# Mutating a minibinder against an asparagus golgin

The target is the RAB6-interacting golgin of Asparagus officinalis, possibly just one domain of it. Its binding site is mostly helical, includes a short loop, and mixes hydrophobic side chains with charged ones.

Target sequence: MTELAVSRELQRTNLDSEVEPALSLAIISRAHHPGDLRKELSDKKARISALRKRHSATYAKIKGVASDIRGIEKTIARLEAELDQKKAQLAHYEDVRKELEHQSGQIYTKFCRTLHAAERTRKDIVATLPIEAELRKEIEGQVQAAHREKLSAFKSRLKTLKLMKPDV

Starting binder: SSSSSSRRRRILRMIQKIDDFILDMAGNGDTTEDELNELISSIKEDNDDDEVVEAAIADLKEAFVLLSSLLS

The two are predicted to dock like this:
């Protein structure tokens, strides 16, 4: 703005008000032919006009670049706001992931406790049947062998389905 | 002897059915009281020894309550 205002002031005060009288005096003192003086003045006016046109065009380019800079600054501000929103969203999903991992650990622990209780309950049922000790011992041996094999297969299947994650 | 052998087989089969039910309940967690009652009926149908059968059923019902509590 200050540079532009100074440029305009120079255009108004320098060429039109101060130069024209001095130029006229210099031409009159050196010239021998009136037609040459008119041509010289006409050429100088055309040159001044061309310089004014170039200055105006340059000023328009400066304004265009200033507008582009403001546009880029607005785009940067928008992108910074979007980045902050994405960071908040990422933090939220990290919290959700942690909660799900905790819940998975609780489910796995409950399953292990239930399975242990099931094994104890089976043993207690056989131990309390009103049968002879020899028969009870035979039943315990046969049932335990079959149970262990089936239990191992069941645990393997759950691990394959990723339902039993040892997270802790 | 032959009667003793048959009794032994039926008791073994009963315990295997109970074991399968308990394992299935622990693994799936959606076993219902209707399924328990079906197992109880099957056990009574397959076995003649009322004393052994009633003891097994009583223990099975207690196990069902315990496991249901752990699963809930």
């Amino acid at each position: 703005m200050t540079e532009l205002a100074v440029s305009r002031e120079l255009q108004r005060t320098n060429l039109d008000s101060e130069v024209e009288p001095a130029l006229s005096l210099a031409i009159i003192s050196r010239a021998h032919h009136p037609g040459d003086l008119r041509k010289e003045l006409s050429d100088k006016k055309a040159r001044i006009s061309a310089l004014r046109k170039r200055h105006s065009a340059t000023y328009a380019k400066i304004k265009g670049v200033a507008s582009d800079i403001r546009g880029i600054e607005k785009t940067i501000a928008r992108l910074e706001a979007e980045l902050d929103q994405k960071k908040a969203q990422l933090a939220h999903y990290e919290d959700v992931r942690k909660e799900l991992e905790h819940q998975s650990g609780q489910i796995y622990t409950k399953f292990c406790r239930t399975l242990h209780a099931a094994e104890r309950t089976r043993k207690d049922i056989v131990a309390t049947l009103p049968i002879e000790a020899e028969l009870r011992k035979e039943i315990e041996g046969q049932v335990q062998a079959a149970h262990r094999e089936k239990l191992s297969a069941f645990k393997s299947r759950l691990k394959t389905l990723k339902l039993m994650k040892p997270d802790v | 002897s032959s009667s003793s052998s048959s009794r032994r087989r039926r008791i073994l089969r009963m315990i295997q059915k109970i074991d399968d039910f308990i394992l299935d309940m622990a693994g799936n967690g959606d076993t219902t009281e209707d399924e328990l009652n079906e197992l109880i009926s099957s056990i009574k149908e397959d076995n003649d020894d009322d004393e052994v059968v009633e003891a097994a059923i009583a223990d099975l019902k207690e196990a069902f309550v315990l496991l249901s509590s752990l699963l809930s």

The binder has 72 residues, so every residue numbered above 100 belongs to the target. At the start, binder helix 1 lies against target residues including R122, I139, V143 and K150, while helix 3 runs from T114 to the loop at P130 and I131. All structures and binding effects here come from computational prediction, so they are plausible estimates rather than measurements.

Each design is compared with the reference, the best design up to that point, beginning with the starting binder.

## 1. G27->M and D59->G

Binder G27, in helix 1, only grazes target F111 and F154. D59, in helix 3, rests on I125 and hydrogen-bonds to T128. Mutating both is predicted to be beneficial, and this design becomes the reference.

M27 now packs against F154, while G59 gives up the hydrogen bond and most of the contact with I125. The gain could come from covering an aromatic ring with methionine, from removing a charge beside isoleucine, or from both.

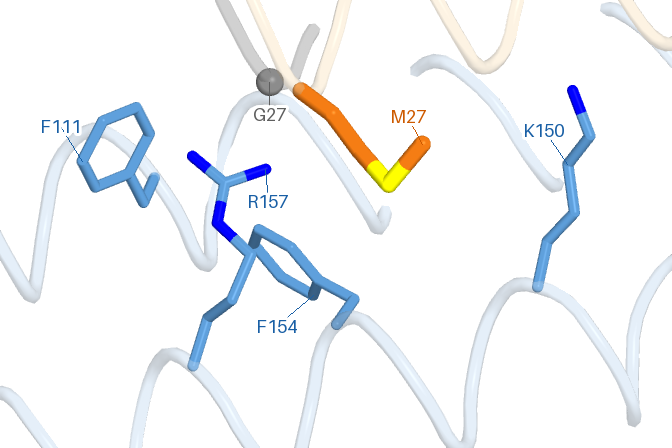
G27->M near target F111, K150, F154 and R157, with the old side chain gray, the new one orange and target residues blue. Throughout, dashed lines are the polar contacts of just the one model drawn; the description keeps to bonds found in a majority of the models.

## 2. L67->I

In helix 3, binder L67 sits against target A117 and A118. With isoleucine, computed binding goes up, and the mutation is carried forward.

I67 keeps only the A118 contact, and binder L12 loses its packing against E138. The branched side chain may suit this alanine surface better, but the contacts do not explain the gain.

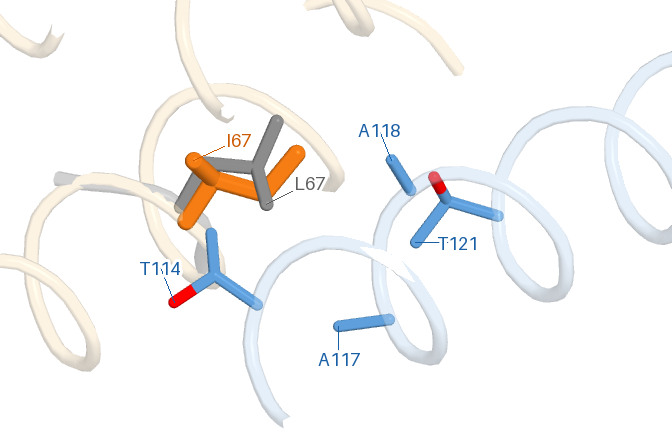
L67->I beside target T114, A117, A118 and T121.

## 3. V65->A

Binder V65, also in helix 3, has no lasting contact with the target. Shortening it to alanine is predicted to be neutral, so the reference keeps valine.

A65 makes no steady contact either, which probably explains why the change matters so little.

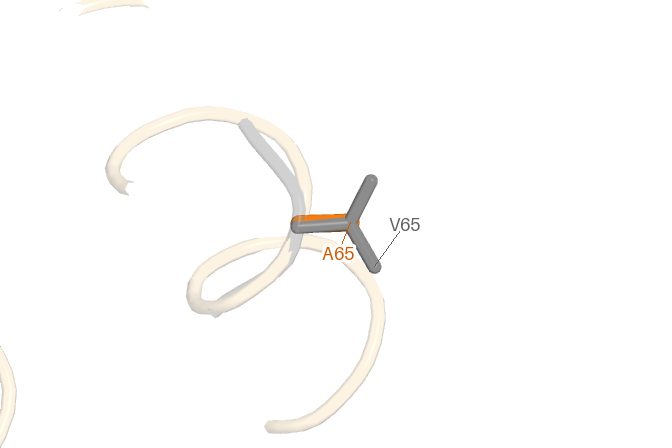
V65->A, with no target residue close enough to draw.

## 4. A26->N

Binder A26 places its methyl group, from helix 1, against target T114. Asparagine here is predicted to be deleterious and is not kept.

N26 reaches F111, T114 and L115, hydrogen-bonding to T114 and the L115 backbone. Elsewhere, binder I15 gains contact with V126, but D24 loses its salt bridge to K150. Stripping water from an amide in these largely nonpolar surroundings may cost more than the new hydrogen bonds repay.

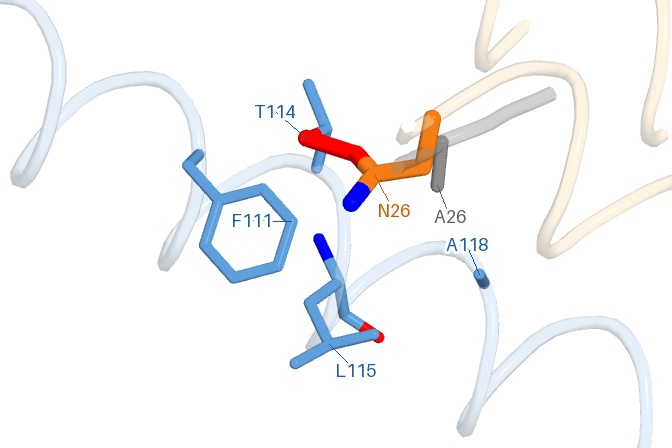
A26->N among target F111, T114, L115 and A118.

## 5. L70->W

Near the end of helix 3, binder L70 brushes target K110, R113, T114 and A117. Computed binding goes down with tryptophan, and leucine stays.

W70 lies against R113 and binder M27 gains F111, but the L23 contact with H147 and the D24 salt bridge to K150 disappear. The bulky ring may shift the binder enough to disturb helix 1.

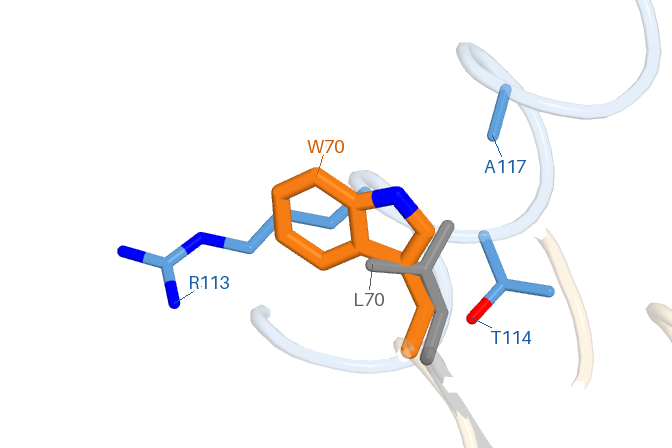
L70->W beside target R113, T114 and A117.

## 6. M27->G and G59->N

Binder M27 lies against target K150 and F154, while G59 scarcely meets I125. Changing the pair is predicted to be deleterious, and the reference stands.

G27 retains only faint contact with F111 and F154. N59 packs against I125 and hydrogen-bonds to its backbone and to T128. Either the lost methionine packing or the polar group at 59 could be responsible, and this design cannot separate them.

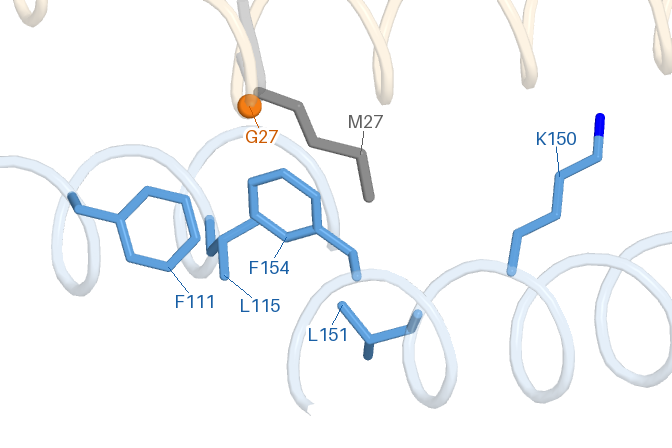
M27->G near target F111, L115, K150, L151 and F154.

## 7. R7->H and A56->V

Binder R7, early in helix 1, forms a salt bridge with target E132. A56, in helix 3, lightly touches I125 and L129. Together the mutations send computed binding down, and neither is kept.

H7 has no steady contact, V56 still only skims its neighbors, and binder V52 loses I131. The missing salt bridge is a plausible cause, though valine may contribute by nudging helix 3 away from the target loop.

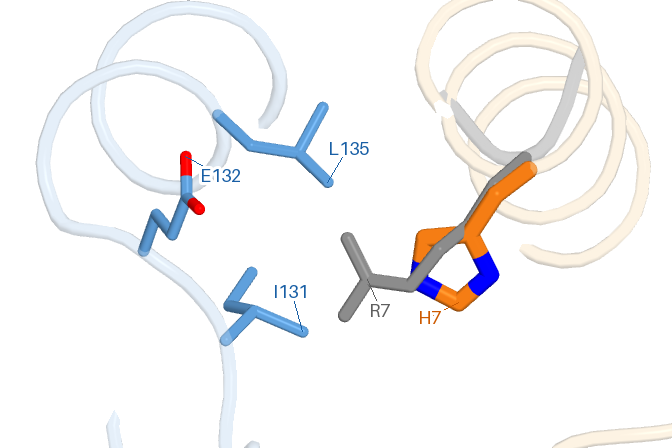
R7->H near target I131, E132 and L135.

## 8. D19->R and D20->P

In the middle of helix 1, binder D19 packs against target R122 and V143 and forms a salt bridge with R122. D20 has only marginal contact with K150. The double mutation is predicted to be strongly deleterious and is discarded.

The prediction cannot place this binder reliably, so its contacts are unknown. Arginine would probably be repelled by R122, and proline, which lacks a backbone amide hydrogen, may break the helix. Either could be enough.

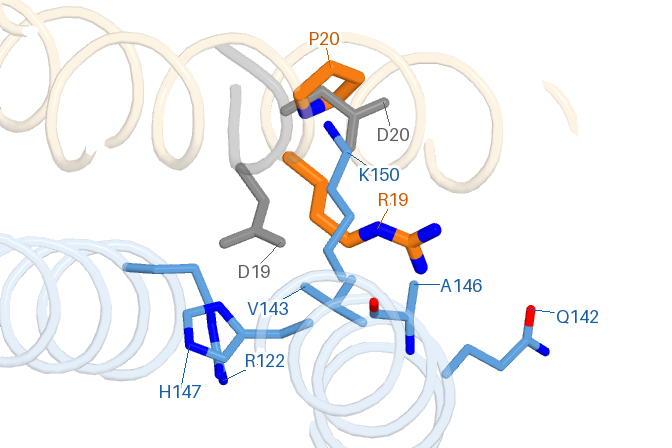
D19->R and D20->P laid onto the reference's pose, near target R122, V143, H147 and K150.

## 9. G59->E

Binder G59 has no side chain and only just reaches target I125. With glutamate, computed binding goes down sharply, so glycine remains.

E59 packs against I125 and hydrogen-bonds to T128, much as aspartate and asparagine do. All three occur in designs that fare worse than their glycine counterparts, although only glutamate is tested alone. A polar group held against I125 probably pays a desolvation cost that the hydrogen bond cannot recover.

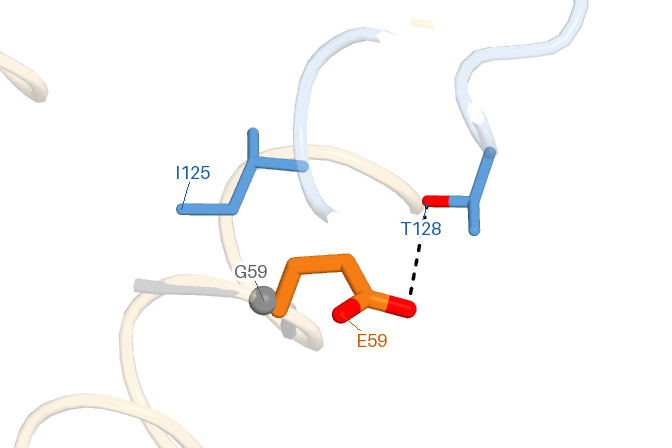
G59->E beside target I125 and T128.

## 10. A56->L

Binder A56 makes glancing contact with target I125 and L129. Enlarging it to leucine is predicted to be deleterious, leaving the reference unchanged.

L56 settles against L129, but binder V52 loses I131 and D19 loses V143. The I131 contact also vanishes in the design containing V56, suggesting that extra bulk here alters how helix 3 meets the loop.

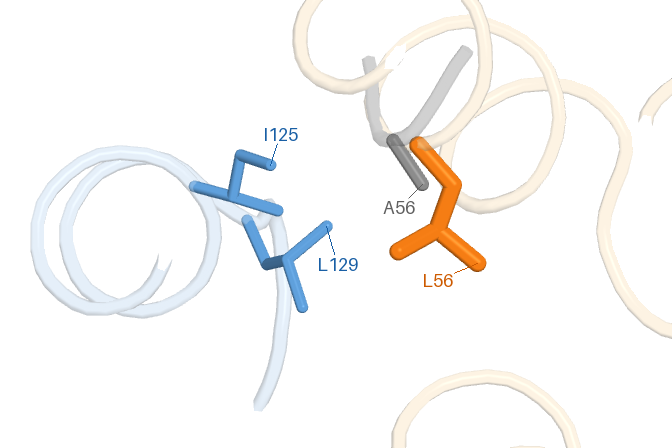
A56->L beside target I125 and L129.

## 11. A26->K

Binder A26, resting on target T114, now becomes lysine. Computed binding falls steeply, and alanine is retained.

Like asparagine, K26 contacts F111, T114 and L115 while the D24 salt bridge to K150 is lost. Binder L23 also loses H147. Both results suggest a snug, nonpolar spot that accommodates larger polar residues poorly, especially a charged one.

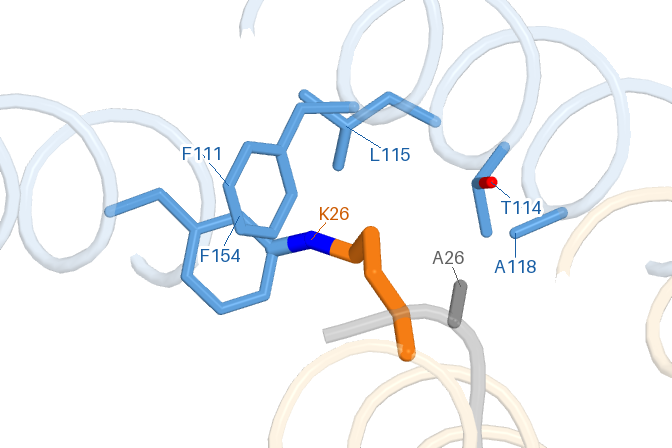
A26->K among target F111, T114, L115, A118 and F154.

## 12. N28->Y

Binder N28, at the end of helix 1, has no stable partner on the target. Tyrosine is predicted to be beneficial, and this design becomes the reference.

Y28 packs against F154, while binder A26 gains L115 and I67 gains A117. The ring probably extends the hydrophobic patch around M27 and helps seat this end of the binder.

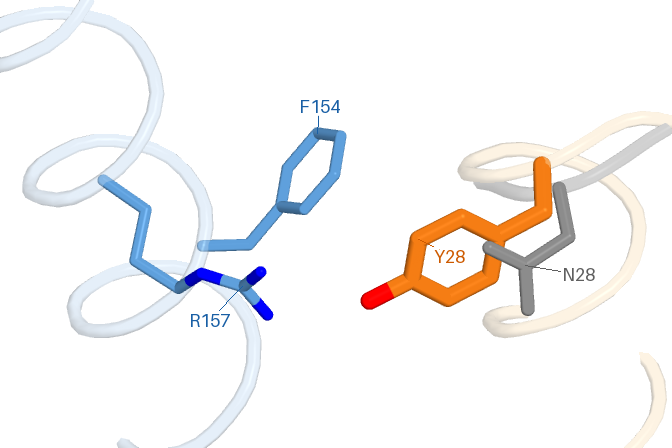
N28->Y near target F154 and R157.

## 13. L23->Q and D24->E

In helix 1, binder L23 leans on target H147 and K150, and D24 forms a salt bridge with K150. Computed binding goes down when both change, so neither mutation is adopted.

Q23 still touches K150 and hydrogen-bonds to its backbone and to R122, but E24 has no steady contact. Binder D19 picks up a salt bridge to K150, while both it and I15 lose V143. New polar contacts seem not to replace the lost packing, though neither mutation can be blamed alone.

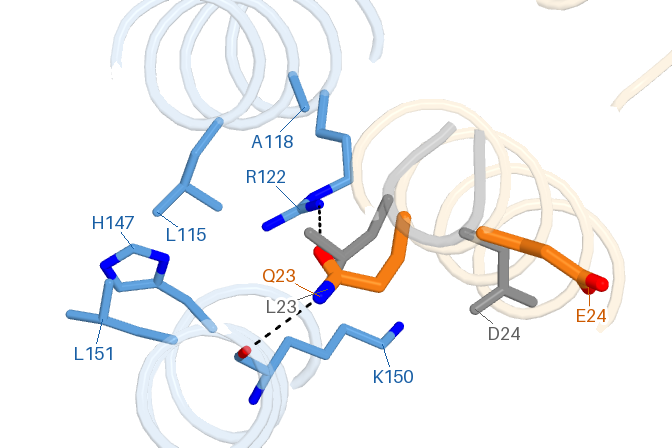
L23->Q and D24->E near target R122, H147, K150 and L151.

## 14. M27->E

Binder M27 now nestles against target K150, L151 and F154. Glutamate is predicted to be strongly deleterious, and methionine stays.

E27 forms salt bridges with K150 and R157 but no longer packs against L151 or F154. Binder I15 and D19 also lose V143. Hydrophobic coverage appears to be worth more here than charge pairing, consistent with the poorer results for designs containing G27.

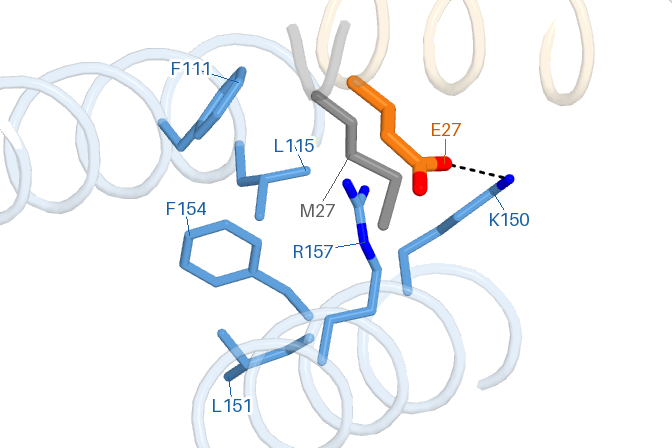
M27->E among target F111, K150, L151, F154 and R157.

## 15. L12->V and A63->Y

Binder L12, in helix 1, contacts target I139 and Q142, while A63, in helix 3, sits on T121. This pair brings computed binding far down and is not kept.

The shorter V12 hardly reaches its neighbors, and Y63 spreads over A118 and T121. Binder R7 loses E132, M27 loses L151, and I67 loses A118. Valine may leave a gap while tyrosine wedges the surfaces apart, but their separate effects are unknown.

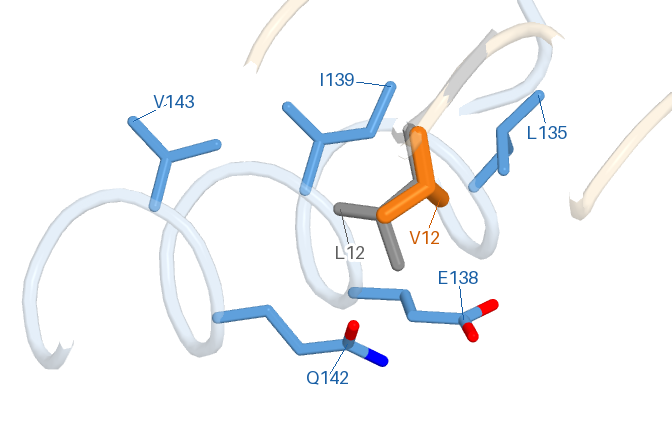
L12->V near target L135, E138, I139, Q142 and V143.

## 16. R8->I

Binder R8, in helix 1, lies along target L135 and forms a salt bridge with E138. Isoleucine is predicted to be neutral, and the reference keeps arginine.

I8 preserves the L135 contact without the salt bridge, and binder I11 gains I139. Either the bridge contributes little or the added packing offsets its loss.

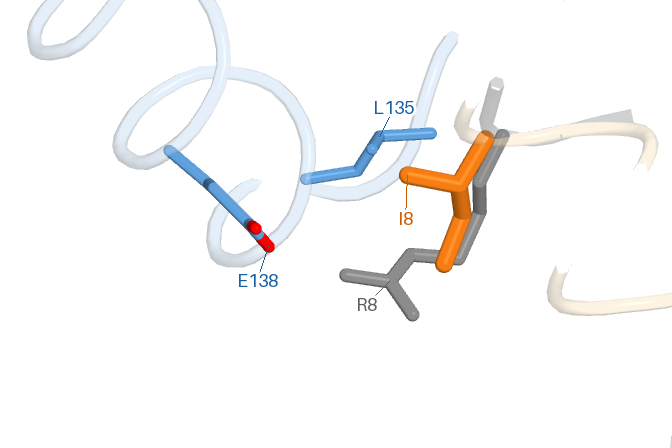
R8->I beside target L135 and E138.

## The final design

The best overall is design 12, which carries G27->M, N28->Y, D59->G and L67->I. Its computed binding is far better than the starting binder's, and its interface is predicted with confidence.

Final binder: SSSSSSRRRRILRMIQKIDDFILDMAMYGDTTEDELNELISSIKEDNDDDEVVEAAIAGLKEAFVLISSLLS

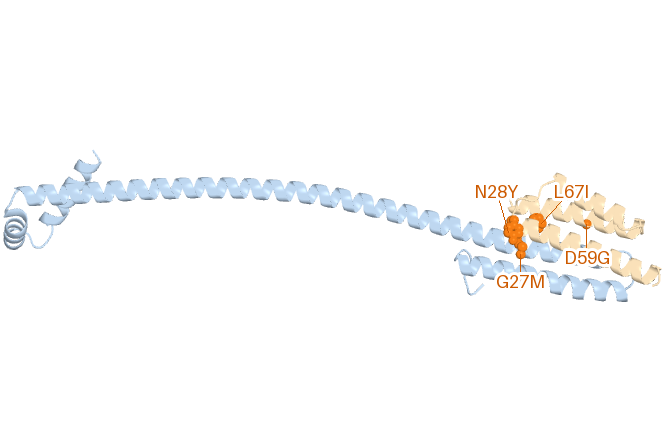
The final complex, with the target pale blue, the binder pale orange and side chains that differ from the start as orange spheres.

## What this target wants from a binder

The predictions favor hydrophobic coverage of target L151 and F154 by the end of helix 1, with methionine at binder position 27 and tyrosine at 28. Along the rest of that helix, they favor keeping L12 and L23 for packing, and R7, D19 and D24 opposite target E132, R122 and K150, respectively, although the evidence for these comes from paired mutations. Binder I15, I22, E51, V52 and L71 also pack at the interface but are untested.

On helix 3, the predictions favor isoleucine at 67 and small residues facing the target from T121 to L129: alanine at 56, glycine at 59 and, less certainly, alanine at 63. Position 65 tolerates alanine, just as position 8 in helix 1 tolerates isoleucine.

They disfavor larger polar residues in place of A26, glutamate at 27 or 59, added bulk at 56 or 70, and charge reversal combined with proline in the middle of helix 1. Throughout these models, a close nonpolar fit tends to serve better than an added hydrogen bond or salt bridge.